# A minibinder against a retrotransposon protein from Seminavis robusta

The binder covers a strand near the C-terminus of this Seminavis robusta retrotransposon protein, the serine-rich loop leading into it, and a neighboring turn. This surface offers both backbone groups for hydrogen bonding and rings to pack against. The binder, 93 residues long, meets it with five strands and a long loop. All structures and outcomes here are computed predictions, untested by experiment.

Target sequence: MWRALLDRGANVCILCKDVRVIHRYGQFIDLSGIDDHTVQNLQRATAAAYILTDHGPLIGLIHQGAAMSHGKTILSPGQLELFGCRVHNKALTVTGLDTYFVTPNGFRVPMAIQSGLPYVQLPPPTDQELSDSSIPHVYLTSPHILGFLLS

Starting binder: MKKIKVKVTVKTEDGKERELEITIFIYDPKDKEPDQPPTFINVHENGRFLATINIYKDEKGEEYFTVQSGKVKESEAKQIIEKAKEAIEKAEQ

Predicted complex (target, then binder):
């Protein structure tokens, strides 16, 4: 089961085996507060996911995340929202509305609430899917790091 | 939803030419939120995805765009948008 947790406590997306890392950068970052310990020296990376949305499948690109060899992929709502995604996680309300987030291009990505926590399916795409121009490709986070000197 | 694939040639800022394949995705505005773009463009070069270009309208109806890429410059995106509009007009005949 390829699923990622949306965690408001995460300032950057953490990219594990739940998504496909397609590019690694020469920058590294330290993270703290994940699972009671600090993780040091994580490589910044771009990952791709094959995502089923309300308008069919798309390739979602998660730029400037922190790559980890183990654990679960974590999406940062702050990083998503800074780029223009909209996160709707109030589906536990009496209204019966589903939980989802909306890409800057207007695709609704469904989320599932499990034990009160929002999860999203982010399976890795194949090489063919990644290069298929008939599948929409959308960025979920910025390819640039604000406040960093990068090329 | 409609898809239009077009091969385009654009000039880079340093005077070279790039041959690109663009895919124009056109969605029914009723299927999207009012402030979301009904049209966006994916840009590929030699089979590799380079960029997403979103075309928006502000509250006054004026058009603006964003380029979700470090591999397509704004000047190239303007050329891509012009050619995409031409392709859309041809398809509406």
């Amino acid at each position: 089961m390829w699923r990622a947790l949306l965690d408001r406590g995460a300032n950057v997306c953490i990219l594990c085996k739940d998504v496909r890392v397609i590019h690694r950068y020469g920058q590294f970052i330290d993270l703290s507060g994940i699972d009671d310990h600090t993780v040091q020296n994580l490589q910044r990376a771009t990952a791709a996911a094959y995502i089923l949305t309300d308008h069919g499948p798309l390739i979602g690109l998660i730029h400037q995340g922190a790559a980890m060899s183990h654990g679960k992929t974590i999406l940062s709502p702050g990083q998503l929202e800074l780029f223009g995604c909209r996160v709707h996680n109030k589906a536990l309300t009496v209204t019966g509305l589903d939980t989802y987030f909306v890409t800057p291009n207007g695709f609704r990505v469904p989320m599932a609430i499990q034990s009160g926590l929002p999860y999203v399916q982010l399976p890795p795409p194949t090489d063919q899917e990644l290069s298929d121009s008939s599948i929409p490709h959308v960025y979920l986070t910025s390819p640039h790091i604000l406040g960093f000197l990068l090329s | 939803m409609k898809k239009i694939k077009v091969k385009v040639t654009v000039k880079t800022e340093d005077g070279k030419e790039r041959e690109l394949e663009i895919t124009i995705f056109i969605y029914d505005p009723k299927d999207k939120e009012p402030d979301q773009p009904p049209t966006f463009i994916n840009v590929h070069e030699n089979g590799r995805f380079l960029a997403t270009i979103n075309i928006y309208k502000d509250e006054k109806g004026e058009e603006y765009f964003t380029v979700q890429s470090g591999k397509v410059k704004e000047s190239e995106a303007k050329q891509i948008i012009e050619k995409a509009k031409e392709a859309i007009e041809k398809a509406e005949q």

Each candidate is made from, and compared with, the parent sequence, meaning the best design so far.

## The binder's sheet and its rim

The first candidate, Gly47Val/Phe49Trp, is predicted to be affinity-reducing. In the parent sequence, Phe49 on strand 4 lies against target Leu61, His137 and Tyr139, while loop residue Gly47 grazes target Ser131. The candidate cannot be placed reliably on the target. Both side chains grow, so crowding is plausible, but either could be responsible.

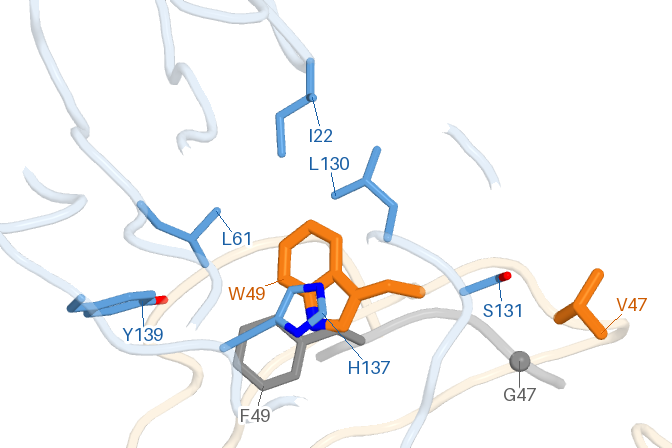
Gly47Val/Phe49Trp near target Leu61, Ser131, His137 and Tyr139, with old side chains gray, new ones orange and target residues blue. These views use one predicted model apiece and draw its polar contacts as dashes; only those that persist from model to model count as bonds in the text.

If you make Phe25Leu/Gln36Phe/Phe40Met, predicted binding goes down. Binder Phe25 on strand 2 and Phe40 on strand 3 share target Pro136, and also touch Ser134 and Phe107, respectively. Gln36, in the binder's long loop, meets target Gly106. No dependable complex emerges, and the loss of aromatic packing around the proline is one possible reason.

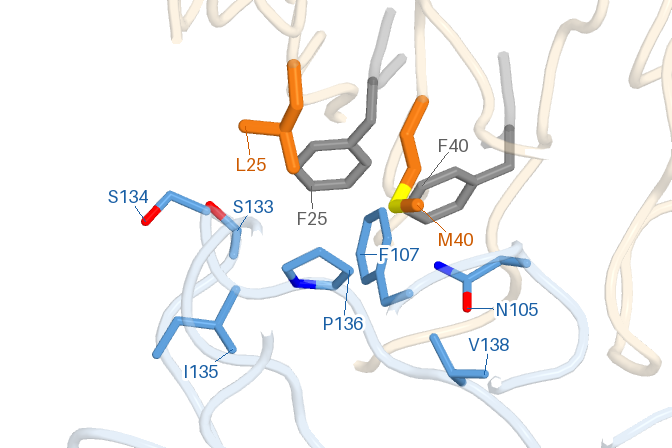
Phe25Leu and Phe40Met beside target Phe107, Ser134 and Pro136.

Incorporating Pro37Leu/His44Ala is expected to reduce affinity. Binder Pro37 rests on target Asn105, and His44 on strand 3 rests on target Ser133. The new binding geometry is uncertain, but replacing proline may loosen the loop, and alanine may be too short to reach the serine.

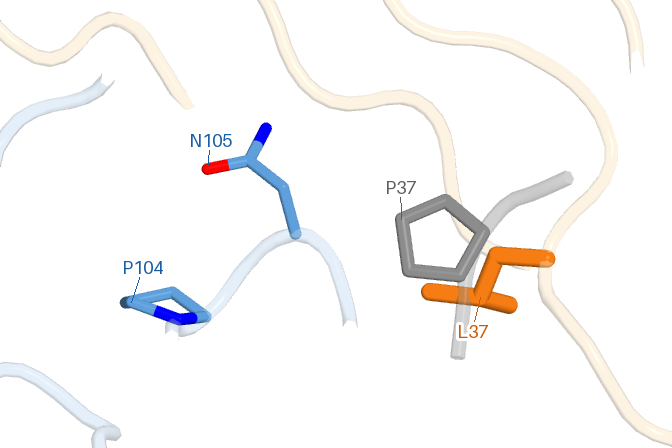
Pro37Leu, overlaid on the parent pose, with target Pro104 and Asn105.

Modeling suggests that with Phe25Glu/Gln68Ile the binder loses affinity. A charge replaces the ring lying against target Ser134 and Pro136. On strand 5, a branched side chain replaces Gln68, which touches target Phe83 and Tyr139 and hydrogen bonds to the latter through its backbone. Without a trustworthy structure, the cause stays open, and the starting binder remains the parent sequence.

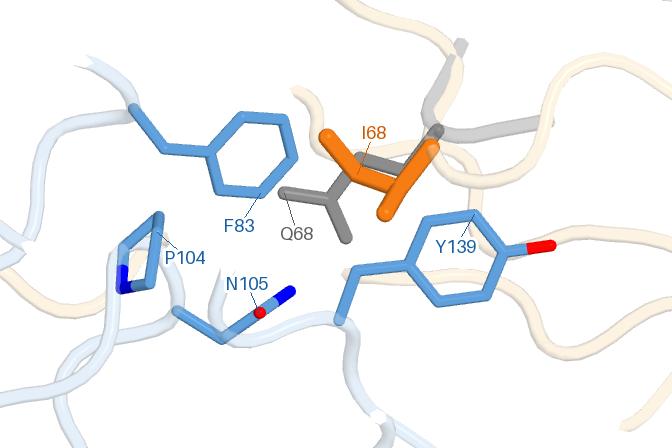
Gln68Ile, overlaid on the parent pose, with target Phe83 and Tyr139.

## Along target Pro136 to Tyr139

For the binder carrying Ala51Gly/Thr52Ile, predicted association is strongly favored over the parent sequence. On strand 4, Thr52 hydrogen bonds to the backbone of target His137, whereas Ile52 packs against Val138 and Tyr139. Isoleucine keeps threonine's strand-friendly branching while presenting only hydrocarbon, which probably suits this patch better. Binder position 51 goes from no steady contact to brushing Tyr139, so the glycine may contribute too.

Elsewhere, binder Phe25 gains target Ile135, while binder Gln68 leaves target Phe83. Both changes are carried forward.

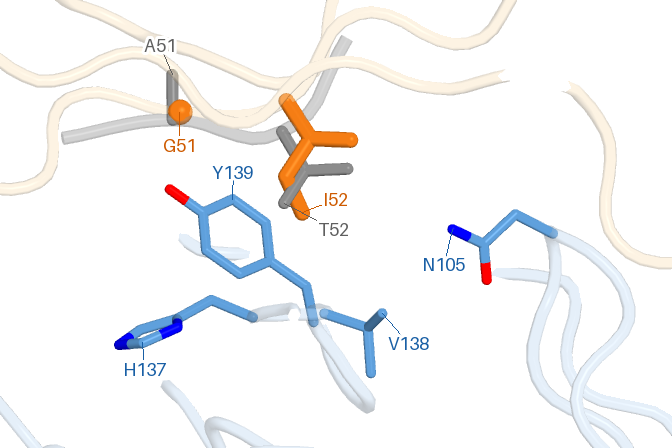
Ala51Gly/Thr52Ile against target His137, Val138 and Tyr139.

Asp35Asn/Phe40Trp is predicted to render the binder far less potent at binding. In the parent sequence, loop residue Asp35 forms salt bridges with target Arg86 and Arg108, and Phe40 nestles among target Phe107, Pro136 and Val138. Asparagine removes the charge, and tryptophan may not fit the space. The candidate has no reliable placement from which to judge either idea.

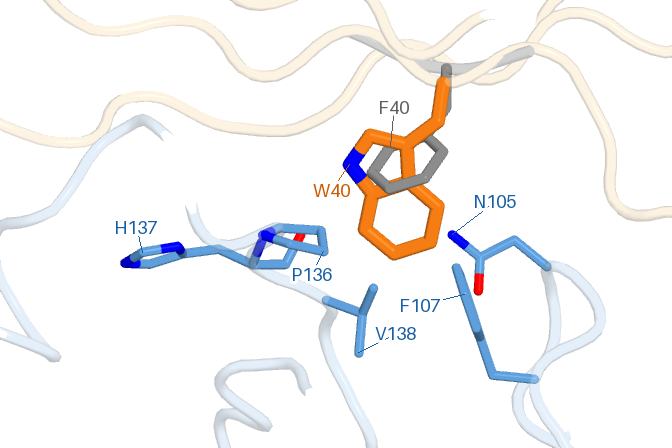
Phe40Trp, overlaid on the parent pose, among target Phe107, Pro136 and Val138.

Phe25Tyr/Gly70Ala is computed to be strongly affinity-reducing. Binder Phe25 touches target Ser134, Ile135 and Pro136, but Tyr25 keeps only the proline. Loop residue Ala70 reaches target Leu149, where glycine has no steady partner, and binder Tyr27 loses target Phe107. With other contacts gained as well as lost, the structure does not clearly explain so large a drop.

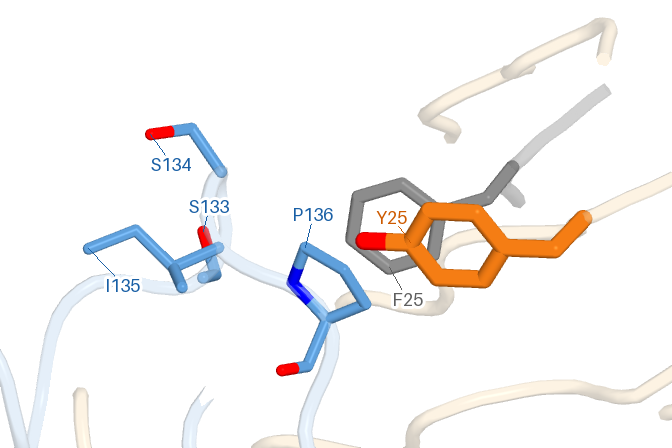
Phe25Tyr beside target Ser134, Ile135 and Pro136.

If you make Lys5Glu/Phe40Ala, modeled binding goes down sharply. Lys5 on binder strand 1 hydrogen bonds to target Ser133, and glutamate reverses its charge. Alanine strips away the ring that spans target Phe107, Pro136 and Val138, plausibly leaving a gap. No convincing complex forms, and the two effects cannot be separated.

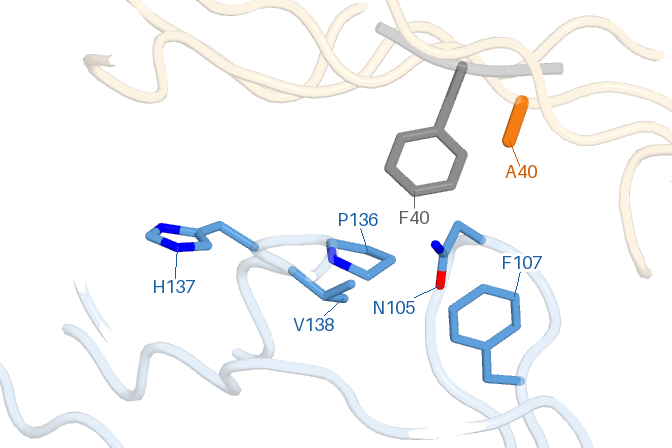
Phe40Ala among target Phe107, Pro136 and Val138.

Incorporating Phe25Tyr/Val67Leu/Gly70Ala is expected to reduce affinity greatly. This repeats an unfavorable pair and adds a change on strand 5, where binder Val67 has no steady contact with the target. Leucine brings no rescue, and the binder's position is too uncertain to assign new contacts.

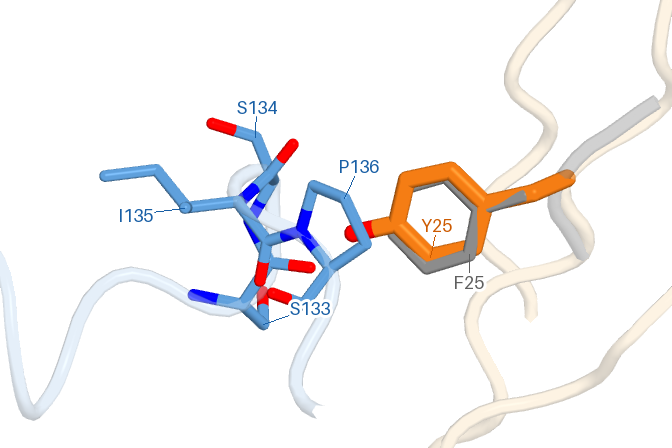
Phe25Tyr, overlaid on the parent pose, along target Ser133 to Pro136.

## The target's Asn105 turn and serine-rich loop

Modeling suggests that with Tyr27Trp/Glu33Leu/His44Phe the binder gains affinity. In the long loop, Tyr27 touches target His55 and Phe107. The larger Trp27 keeps both, adds Asn105 and Gly106, and hydrogen bonds to the Asn105 backbone. Binder Glu33 sits near the like-charged target Asp54, whereas Leu33 is neutral and only grazes Val102.

On strand 3, Phe44 keeps the histidine's contact with target Ser133 and extends to Ser131 and His137. Broader ring packing and relief of repulsion may both help, though no change is isolated. All three join the parent sequence.

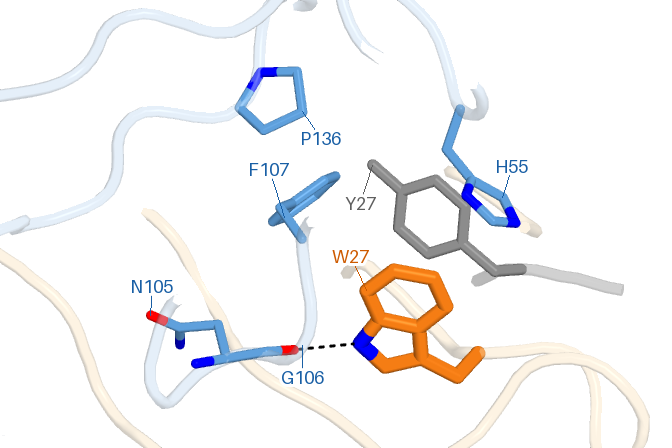
Tyr27Trp with target His55, Asn105, Gly106 and Phe107.

For the binder carrying Leu33Asn/Asn42Gln/Gln68Ile, predicted association is strongly disfavored. Asn42 on strand 3 packs against target His137 and hydrogen bonds to its backbone. The longer Gln42 loses that packing but bonds to the backbones of Ser133, Ile135 and His137. Binder Ile68 keeps the backbone bond to target Tyr139 and adds Phe83 and Pro143, while Asn33 makes only glancing contact.

Binder Gln36 does let go of target Asn105 and Gly106, but the contacts hardly account for the result. More hydrogen bonds need not mean a better design.

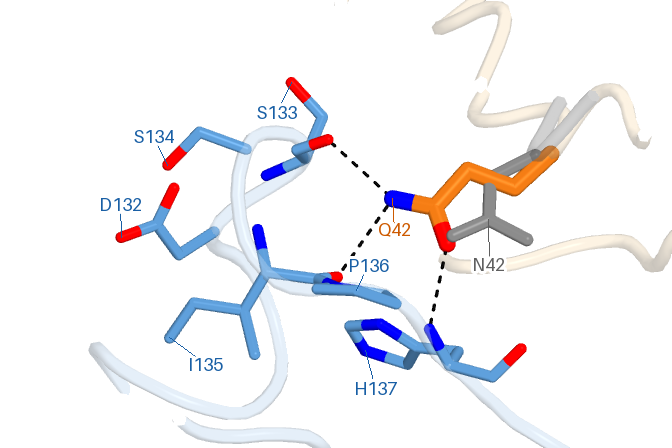
Asn42Gln beside target Ser133, Ile135 and His137.

Phe25Tyr/Asp35Gly/Glu74Gln is predicted to leave the binder about equally potent, and is not kept. Tyr25 rests on target Pro136 just as Phe25 does. Neither binder position 35 nor helix position 74 has a steady target contact, before or after. Phe25 now touches only the proline and Asp35 has already lost its salt bridges, which may explain why changes there are tolerated in this background.

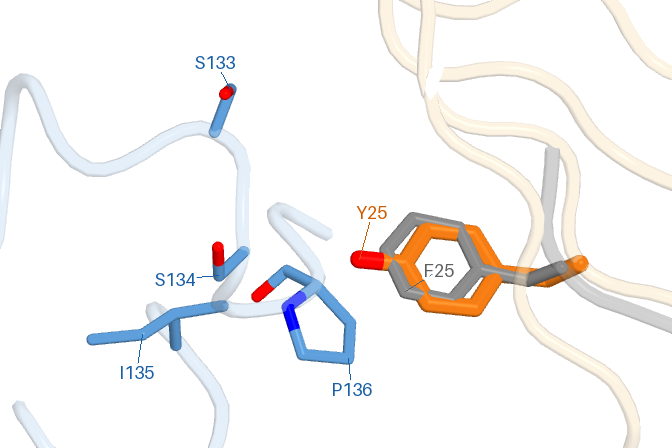
Phe25Tyr alongside target Ser133 to Pro136.

Phe25His/Leu33Asn/Gly70Val is computed to be roughly affinity-neutral, so the parent sequence stands. His25 is another ring that reaches target Pro136. Asn33 trades the leucine's light touch on target Val102 for a hydrogen bond to Arg108, while Val70 loses the glycine's faint contacts with target Leu149 and Leu150. Binder Asp31 also loses its hydrogen bond to target His55, so gains and losses may cancel.

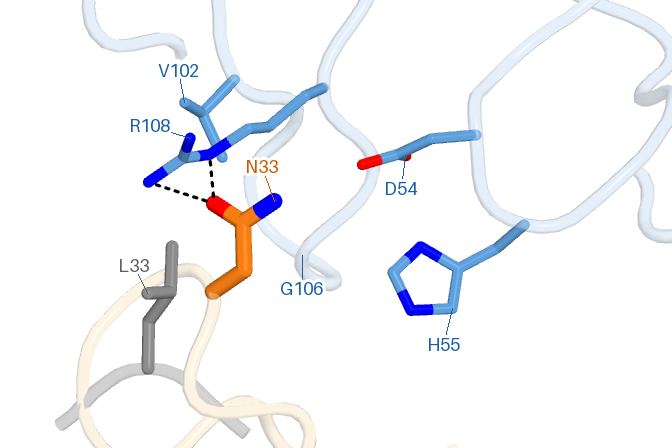
Leu33Asn, with the parent overlaid on the new pose, near target Asp54, Val102 and Arg108.

## The binder's aromatic side chains

If you make Gln36Arg/Pro38Val/Phe49Ile, predicted binding stays about where it is. Arg36 swaps packing on target Asn105 and Gly106 for a hydrogen bond to the Gly106 backbone, and binder position 38 has no steady contact either way. Ile49 keeps target His137 but gives up Leu61 and Tyr139. New contacts, such as binder Gln68 on target Phe83, may compensate. None of these changes is carried forward.

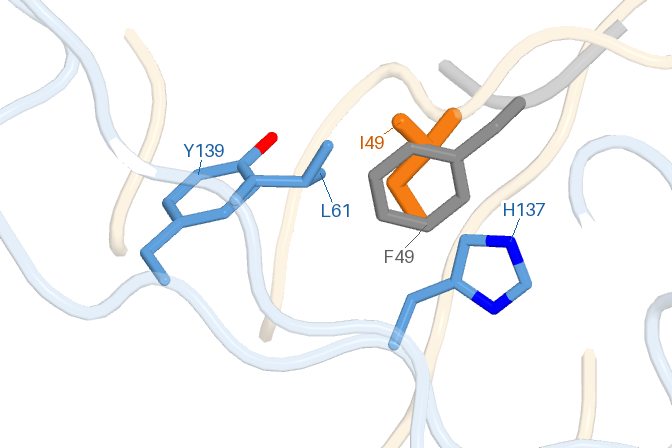
Phe49Ile with target Leu61, His137 and Tyr139.

Incorporating Phe25Ile/Trp27Tyr/Phe44Thr is expected to reduce affinity severely. It removes the binder ring on target Pro136, shrinks the one at the Asn105 turn, and removes the one covering Ser131, Ser133 and His137. No well-defined complex results, so the combined loss of aromatic surface is only an inferred cause.

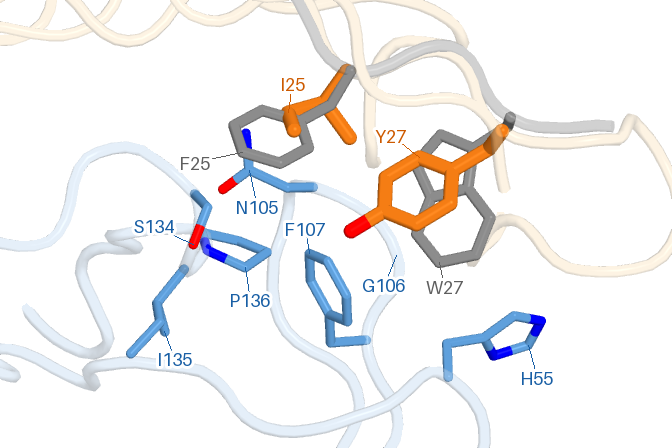
Phe25Ile and Trp27Tyr, overlaid on the parent pose, with target His55, Asn105, Phe107 and Pro136.

## The interface as a whole

The best design is the starting binder with Tyr27Trp/Glu33Leu/His44Phe/Ala51Gly/Thr52Ile. It is predicted to bind far better than the start, through a confidently modeled interface.

Final binder: MKKIKVKVTVKTEDGKERELEITIFIWDPKDKLPDQPPTFINVFENGRFLGIINIYKDEKGEEYFTVQSGKVKESEAKQIIEKAKEAIEKAEQ

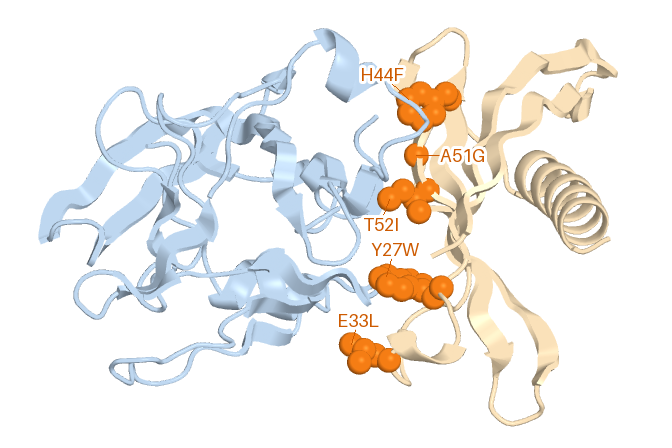
The whole final complex, with the target pale blue, the binder pale orange and side chains that differ from the start as orange spheres.

The predictions favor a binder with branched, nonpolar Ile52 against target Val138 and Tyr139, alongside Gly51. They also favor broad aromatic side chains at 27 and 44: tryptophan at the target's Asn105 turn and phenylalanine by its serine-rich loop. These gains come in groups, so individual credit remains uncertain. Binder Phe40 over target Phe107 and Pro136 is worth keeping, since every candidate that alters it fares worse, though always with other changes. The same caution applies to Asn42 and Gln68, which hydrogen bond to the target strand.

In the final background, the predictions tolerate phenylalanine, tyrosine or histidine at binder position 25, uncharged leucine or asparagine at 33, and phenylalanine or isoleucine at 49. They argue against resizing Phe40, stripping the rings from 25 and 44, and perhaps placing a negative charge near target Asp54.